Target, a SpoIIAA-like protein from Boseongicola: MFTLDCDAGGFVRLNIGGKIDEAEMKAGLEEFLKIVQAADKTDFLYTIKDFEFPALQAIAVEFGYLPRLFASLPKIGKVAVVADQVWLRKAADIEGMLIPGLTIETFPPDAEDDAKAWLTGTA

Starting binder, a 68-residue minibinder: QTVVEKLMEAYERYIDETIEELFEAMADVVLDEIRERLSEDEDGDEDEEELRFAAFAIVFGPFPFYAQ

Backbone model:
């Protein structure tokens, strides 16, 4: 699953889960780029549940988007990651450490309200 | 050189190779950066499998782009 929904709070919910296939990857990345390109800055709530590593063919679809994805980095604001798997939260924390200018905070699956509060500046 | 710049260099160098070679080249960039930072900080219980999953998740996981 790879879908996006605009939230009334002014951030985009990005829903990730299971094993993303080629069609889901293409549709999700096109929508992501459409949303990011339409605004100066976009904050995200990433909700990740039951994530499974995609097949190489789905990853190849993502690679086709990488130049545009890298070009979109300046338009990405705060990113809250709500994930059920500890290794994903750890990976997201490391990524925020490695990439300058990227603001990531991770949350366990029962703390989605805390994640939303952080995104809206009320935490 | 930032990790984003290293990733783009690997992408440009390996884009014409097989998808497996491109994936491995980009994952290696991230894994090397993690090892450098974790080795400098704390070594004991970090294992190779966990580091590999972290590198994989950063480059190819559920964070397809705000995260690269």
């Amino acid at each position: 699953m790879f879908t996006l929904d605009c939230d009334a709070g002014g951030f985009v919910r990005l829903n990730i889960g299971g094993k993303i296939d080629e069609a889901e990857m293409k549709a999700g990345l096109e929508e992501f780029l459409k949303i990011v390109q339409a605004a100066d800055k976009t904050d995200f709530l990433y909700t990740i549940k039951d994530f499974e590593f995609p097949a190489l063919q789905a990853i190849a679809v993502e690679f086709g988007y990488l130049p545009r994805l890298f070009a979109s980095l300046p338009k990405i604001g705060k990113v809250a990651v709500v994930a059920d798997q500890v290794w994903l939260r750890k990976a997201a924390d490391i990524e925020g450490m490695l990439i300058p200018g990227l603001t990531i905070e991770t949350f366990p699956p029962d703390a989605e309200d805390d994640a939303k509060a952080w995104l809206t500046g009320t935490a | 050189q930032t990790v984003v710049e290293k990733l783009m260099e690997a992408y440009e160098r390996y884009i014409d190779e097989t998808i497996e070679e491109l994936f491995e080249a980009m994952a290696d960039v991230v894994l090397d950066e993690i090892r450098e930072r974790l080795s400098e900080d704390e070594d004991g219980d970090e294992d190779e499998e966990e580091l590999r999953f972290a590198a994989f998740a950063i480059v190819f996981g559920p964070f397809p782009f705000y995260a690269q």

The site was a largely hydrophobic surface formed by the target's helices and neighbouring strands and loops. All structures and binding outcomes described here were computed, and none was measured. The starting binder, which could not be placed reliably on the target, served as the first running best.

The first step made the binder substitutions Ile34→Ala and Pro62→Leu, and predicted binding was essentially unchanged. Neither version settled into a reliable position, so there were no contacts to compare, and the starting binder stayed.

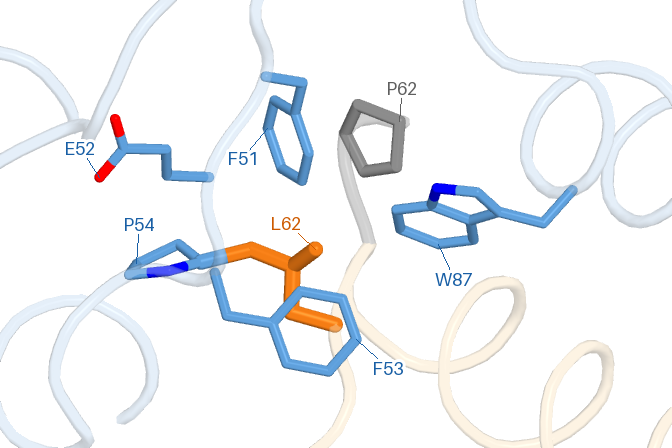
Pro62→Leu near target Phe51, Phe53, Pro54 and Trp87, with the old binder overlaid on the new pose, the old side chain gray, the new one orange and target residues blue. Throughout, dashed lines are the polar contacts of just the one model drawn; the text counts only contacts that most of the models share.

Ile19→Thr and Phe53→Met came next and gave stronger predicted binding. The binder now had a defined position, with Thr19 in its second helix against target Ile59, Ala60 and Phe63, and Met53 in its third helix grazing target Phe53 and Trp87. The pair was kept, though their contributions could not be separated.

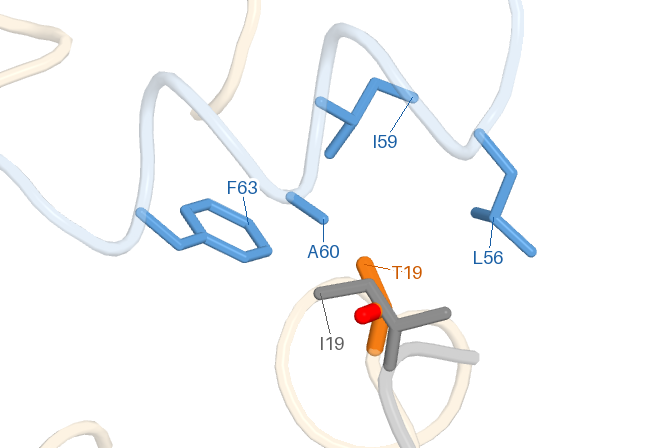
Ile19→Thr with target Leu56, Ile59, Ala60 and Phe63.

With Leu22→Asn and Phe63→Met, predicted binding was weaker. Leu22 had rested against target Phe63, and the binder's own Phe63, in its tail loop, against target Tyr46 and Ile48. The rejected variant lost its defined position, perhaps because a polar amide made a poor partner for an aromatic ring.

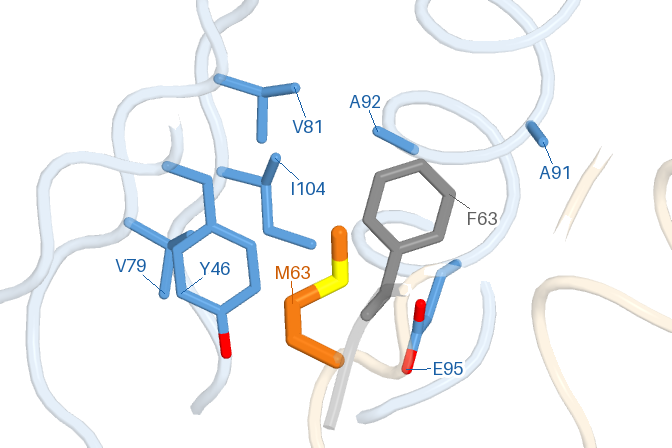
Phe63→Met near target Tyr46, Val79, Val81 and Glu95.

Ala54→Ile and Phe63→Gly strengthened predicted binding, and both were carried forward. In the third helix, the larger Ile54 retained the contact with target Ala91 and also reached Ile94. Gly63 gave up the old ring's contacts, but may have let the tail bend more freely.

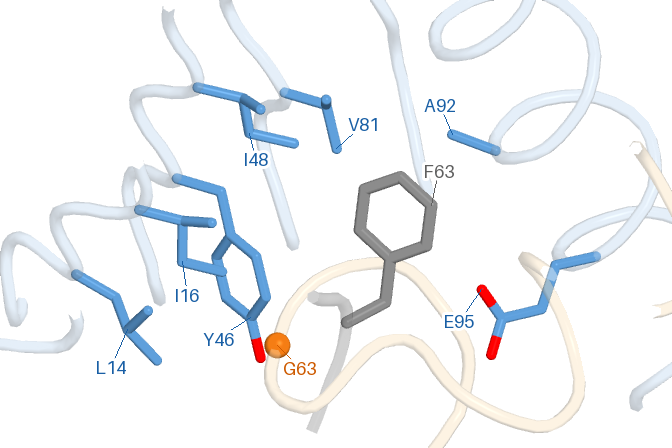
Phe63→Gly near target Leu14, Ile16, Tyr46 and Ile48.

Leu22→Ile with Ile34→Asn made predicted binding much weaker. These second-helix positions had touched target Phe63 and Ile94, respectively, and the variant could no longer be placed with confidence. Branching near the backbone at 22 or polarity at 34 could have been responsible, and both were dropped.

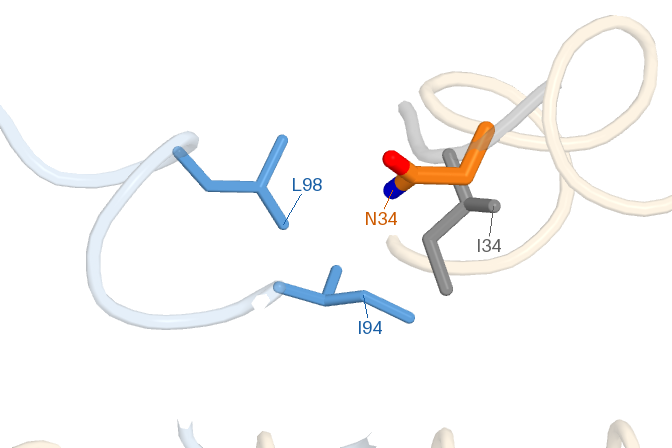
Ile34→Asn with target Ile94 and Leu98.

After Met26→Gln and Glu46→Lys, predicted binding was far weaker. Met26 had lain against target Phe63 and Leu66, while Glu46, in a loop, had formed a salt bridge with target Lys90. Adding polarity at the first site and reversing the charge at the second plausibly cost the binder its defined position. The running best stood.

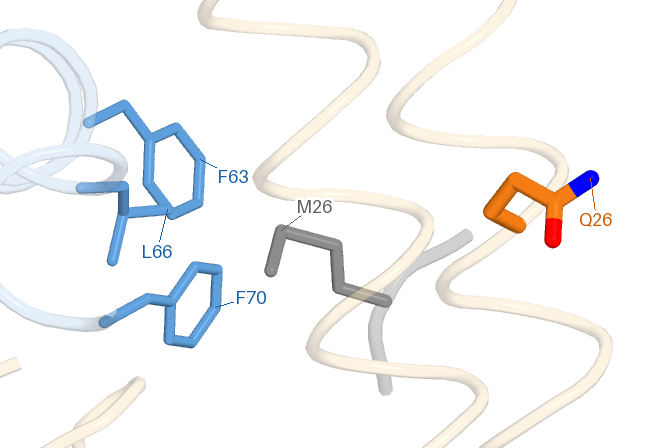
Met26→Gln by target Phe63, Leu66 and Phe70, with the variant overlaid on the earlier pose.

Arg37→Lys and Phe56→Tyr produced stronger predicted binding and were adopted. Local contacts did not explain this: Lys37 lost the arginine's hydrogen bonds to the backbone of target Met97 and Leu98, and Tyr56 only brushed target Phe53. The binder shifted, however, bringing Leu7 of its first helix onto target Phe70.

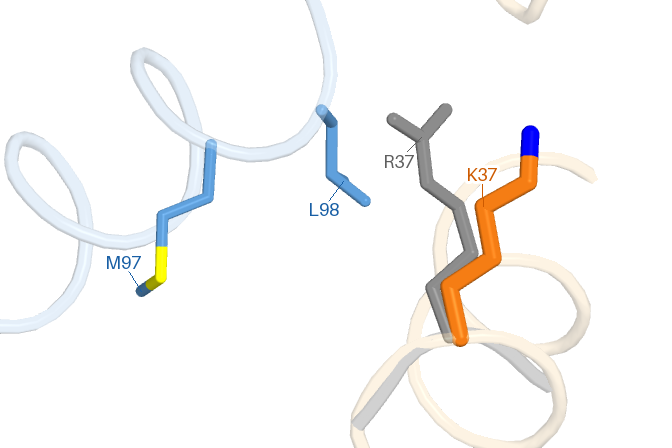
Arg37→Lys with target Met97 and Leu98.

The next step, Phe23→Leu with Phe65→Pro, yielded stronger predicted binding and a new running best. Leu23 still met target Phe63, while position 65 traded light contacts around target Phe51 for equally light ones at Leu69 and Phe70. The gain may have come from another shift, in which binder Thr19, Leu38 and Tyr66 reached target Leu56, Leu98 and Phe70, respectively.

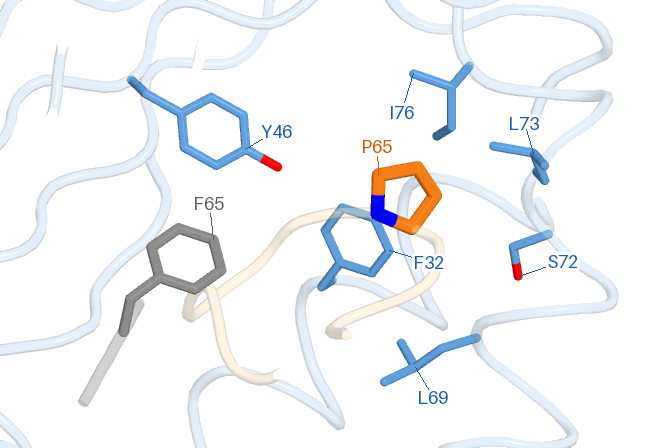
Phe65→Pro near target Tyr46, Leu69, Leu73 and Ile76, with the old binder overlaid on the new pose.

Met8→Lys, Phe60→Ala, Pro64→Asn and Tyr66→Val together made predicted binding stronger, and all were retained. Lys8 kept the contact with target Phe70, presumably through its aliphatic stem, and Ala60 met target Phe63 where the old ring had touched Phe53 and its neighbours. In the tail, Asn64 exchanged contact with target Tyr46 for a hydrogen bond to Glu95, Val66 lay against target Glu95 and Ile99, and Pro62 reached target Met25. No single substitution could be credited.

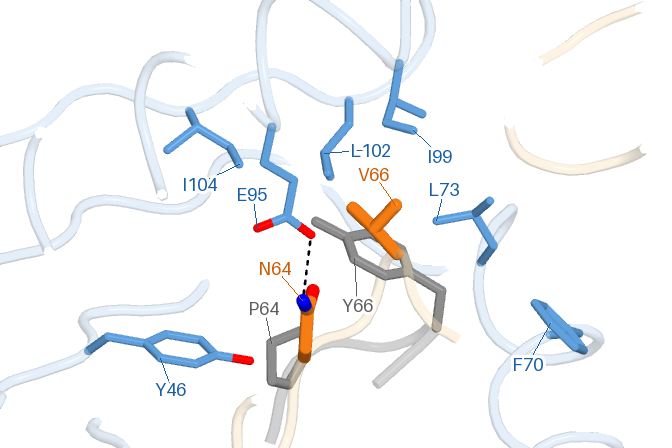
Tyr66→Val and Pro64→Asn with target Tyr46, Phe70, Leu73, Glu95 and Ile99.

Leu22→Phe, Ile58→Asn and Asn64→Val weakened predicted binding and were discarded. Phe22 added contact with target Leu66, but binder Met26 lost it, and binder Tyr11 lost its hydrogen bond to the backbone of target Phe63. Asn58 bonded to the backbone of target Ala91 but left Ile94, and Val64 could not hydrogen-bond to target Glu95.

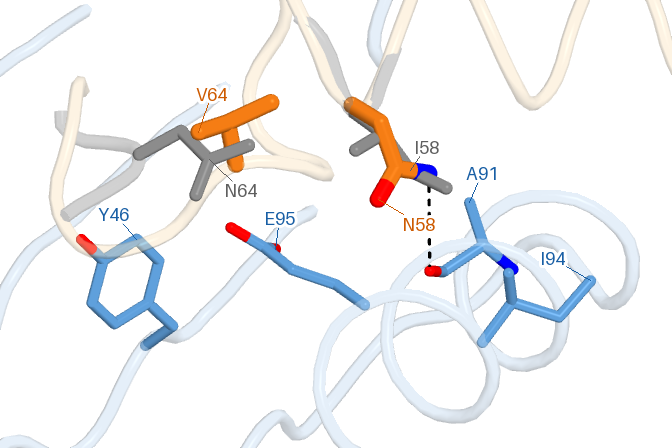
Ile58→Asn and Asn64→Val with target Tyr46, Ala91, Ile94 and Glu95.

With Asp32→Arg and Tyr56→Arg, predicted binding stayed about the same, as did the running best. Position 32 had no lasting contact in either form, and Arg56 leaned on target Phe53 as the tyrosine had.

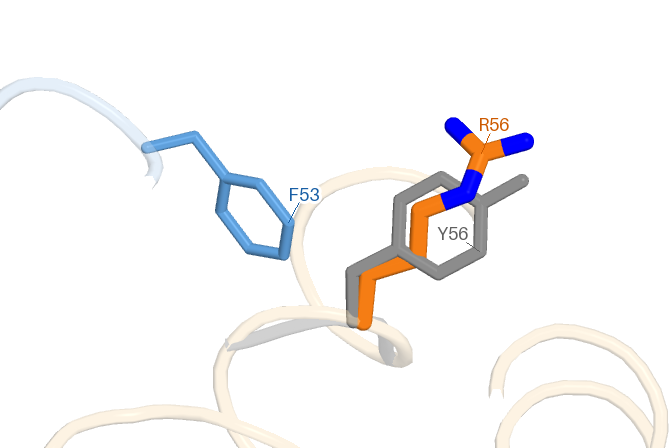
Tyr56→Arg with target Phe53.

Lys8→Val, Ile58→Met and Val66→Ile left predicted binding little changed and were not kept. Val8 still touched target Phe70. Met58 held target Glu95 but not Ile94, and Ile66 made only glancing contacts, suggesting some tolerance among these nonpolar side chains.

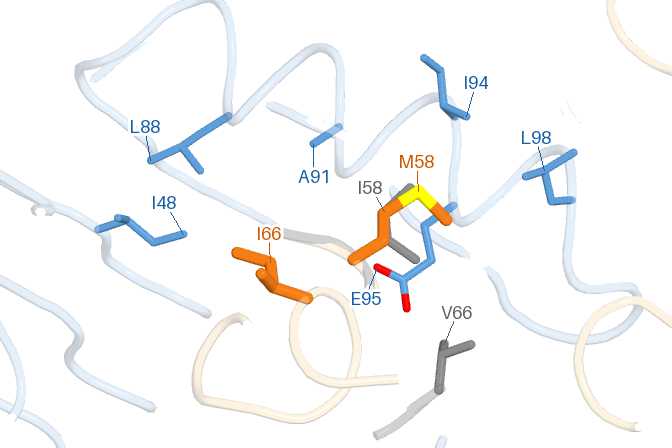
Val66→Ile and Ile58→Met near target Ile48, Leu88, Ile94 and Glu95, with the old binder overlaid on the new pose.

Val59→Trp, Gly61→Tyr, Asn64→His and Ala67→Gly gave much weaker predicted binding and were rejected. Trp59 gained contact with target Phe63 and Leu66, Tyr61 reached target Tyr46, Phe51 and Leu88, and both Tyr61 and His64 hydrogen-bonded to target Glu95. Gly67 remained marginal. Yet binder Val4, Thr19 and Glu20 lost contacts, so the added bulk may have disturbed the seating of the helices.

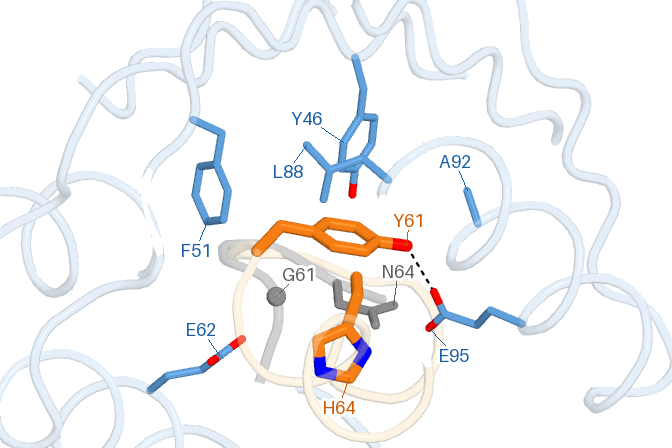
Gly61→Tyr and Asn64→His with target Tyr46, Phe51, Leu88 and Glu95.

For Leu7→Tyr with Glu33→Met, predicted binding was far weaker, and neither was kept. Tyr7 still met target Phe70, but Met33 loosened the contact with target Leu98, and binder Val4 left target Ile99. These modest changes did not clearly account for so large a drop.

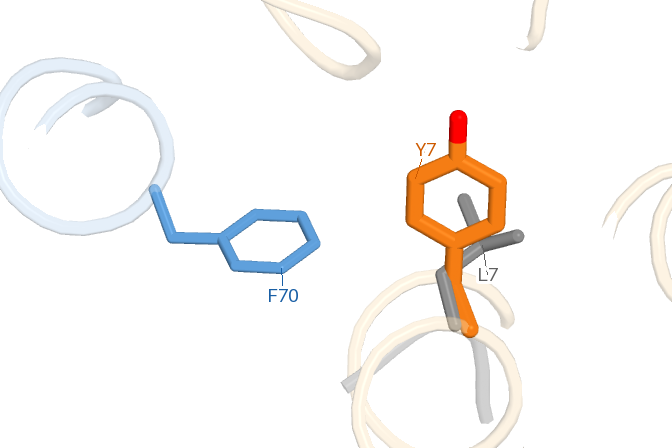
Leu7→Tyr with target Phe70.

Ile34→Leu and Ile58→Tyr weakened predicted binding sharply and were set aside. Leu34 retained target Ile94, but Tyr58 and binder Ile54 both lost it. Because the Met58 variant had also lost Ile94 at that position without penalty, the ring's bulk or the altered shape at 34 seemed a likelier cause.

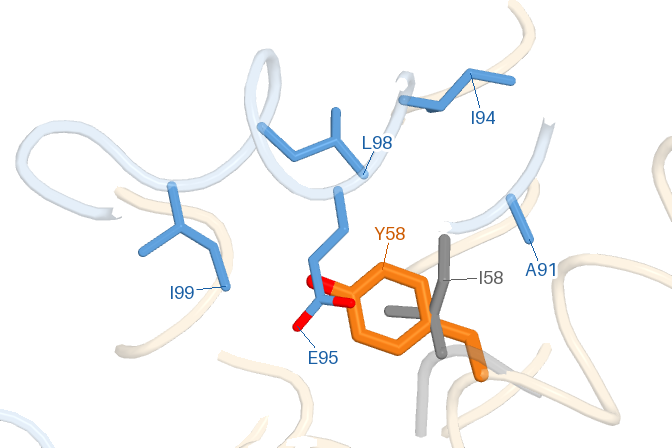
Ile58→Tyr with target Ala91, Ile94, Glu95 and Leu98.

Val66→Tyr and Gln68→Ser made no real difference to predicted binding, so the running best held. Tyr66 swapped target Glu95 and Ile99 for Leu73, and Ser68 lost a backbone hydrogen bond to target Phe70. The end of the tail appeared to accept more than one arrangement.

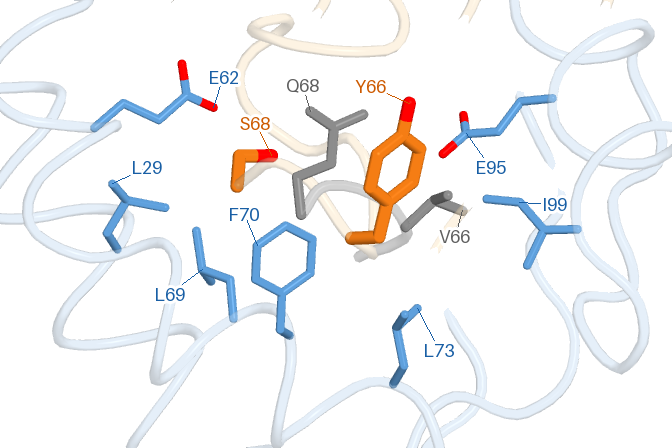
Val66→Tyr and Gln68→Ser with target Leu69, Phe70, Leu73, Glu95 and Ile99.

Asp43→Ile, Glu46→Met and Tyr56→Arg made predicted binding stronger and were carried forward. In the loop, Ile43 had no lasting contact, while Met46 grazed target Lys90 and Ile94, replacing a glutamate that had by then lost its salt bridge. Arg56 stayed against target Phe53. Its earlier pairing with Arg32 had been neutral, which pointed tentatively to the loop substitutions, although their contacts explained little.

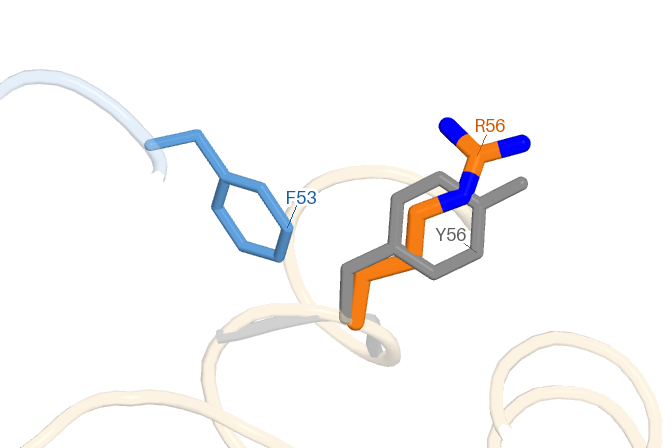
Tyr56→Arg beside target Phe53.

Tyr11→Phe with Ile54→Ala left predicted binding roughly level and was not adopted. Without the hydroxyl, Phe11 lost the hydrogen bond to the backbone of target Phe63 but nestled against that residue, Leu66 and Pro67. Ala54 gave up target Ile94, and binder Glu50 lost a salt bridge to target Lys90. None of these lost contacts seemed essential here.

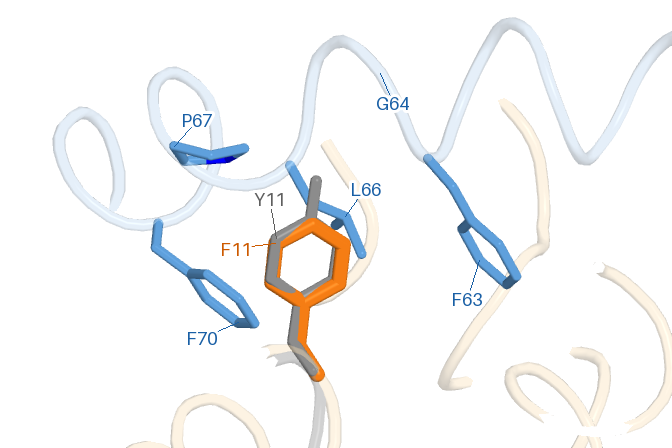
Tyr11→Phe with target Phe63, Leu66, Pro67 and Phe70.

The best design overall was the one that added Ile43, Met46 and Arg56, with a confidently modelled interface and far stronger predicted binding than the start: QTVVEKLKEAYERYIDETTEELLEAMADVVLDEIREKLSEDEIGDMDEEELRMIARAIVAGPGNPVAQ

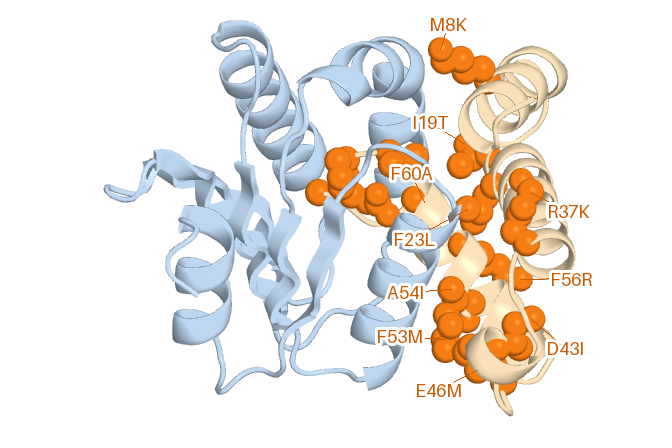
The final complex, with the target pale blue, the binder pale orange and side chains that differ from the start shown as orange spheres.

The predictions favored broad nonpolar coverage by moderately sized side chains, although no substitution was tested alone. Binder Thr19, Leu22, Leu23, Val59 and Ala60 surrounded target Phe63, while Met26 and an aromatic residue at 11 covered target Leu66. Binder Leu7 and either Lys or Val at 8 met target Phe70. On the other side, binder Ile34, Leu38, Ile54 and Ile58 gathered around target Ile94, with Met53 and Ala57 against target Trp87.

In the tail, the predictions favored compact residues: Pro62 among target Phe2, Ile20, Met25 and Phe51, Gly63 with a backbone hydrogen bond to target Tyr46, Asn64 bonded to target Glu95, and Pro65 against target Tyr46 and Ile76. Binder positions 56 and 66 accepted varied side chains.

The changes to avoid, judging from the variants with weaker predicted binding, were polar amides at binder positions 22, 26, 34 and 58, and large rings at 7, 22, 58, 59 and 61. Even exchanging Leu and Ile at 22 or 34 accompanied large predicted losses, suggesting that shape mattered there as well as hydrophobicity.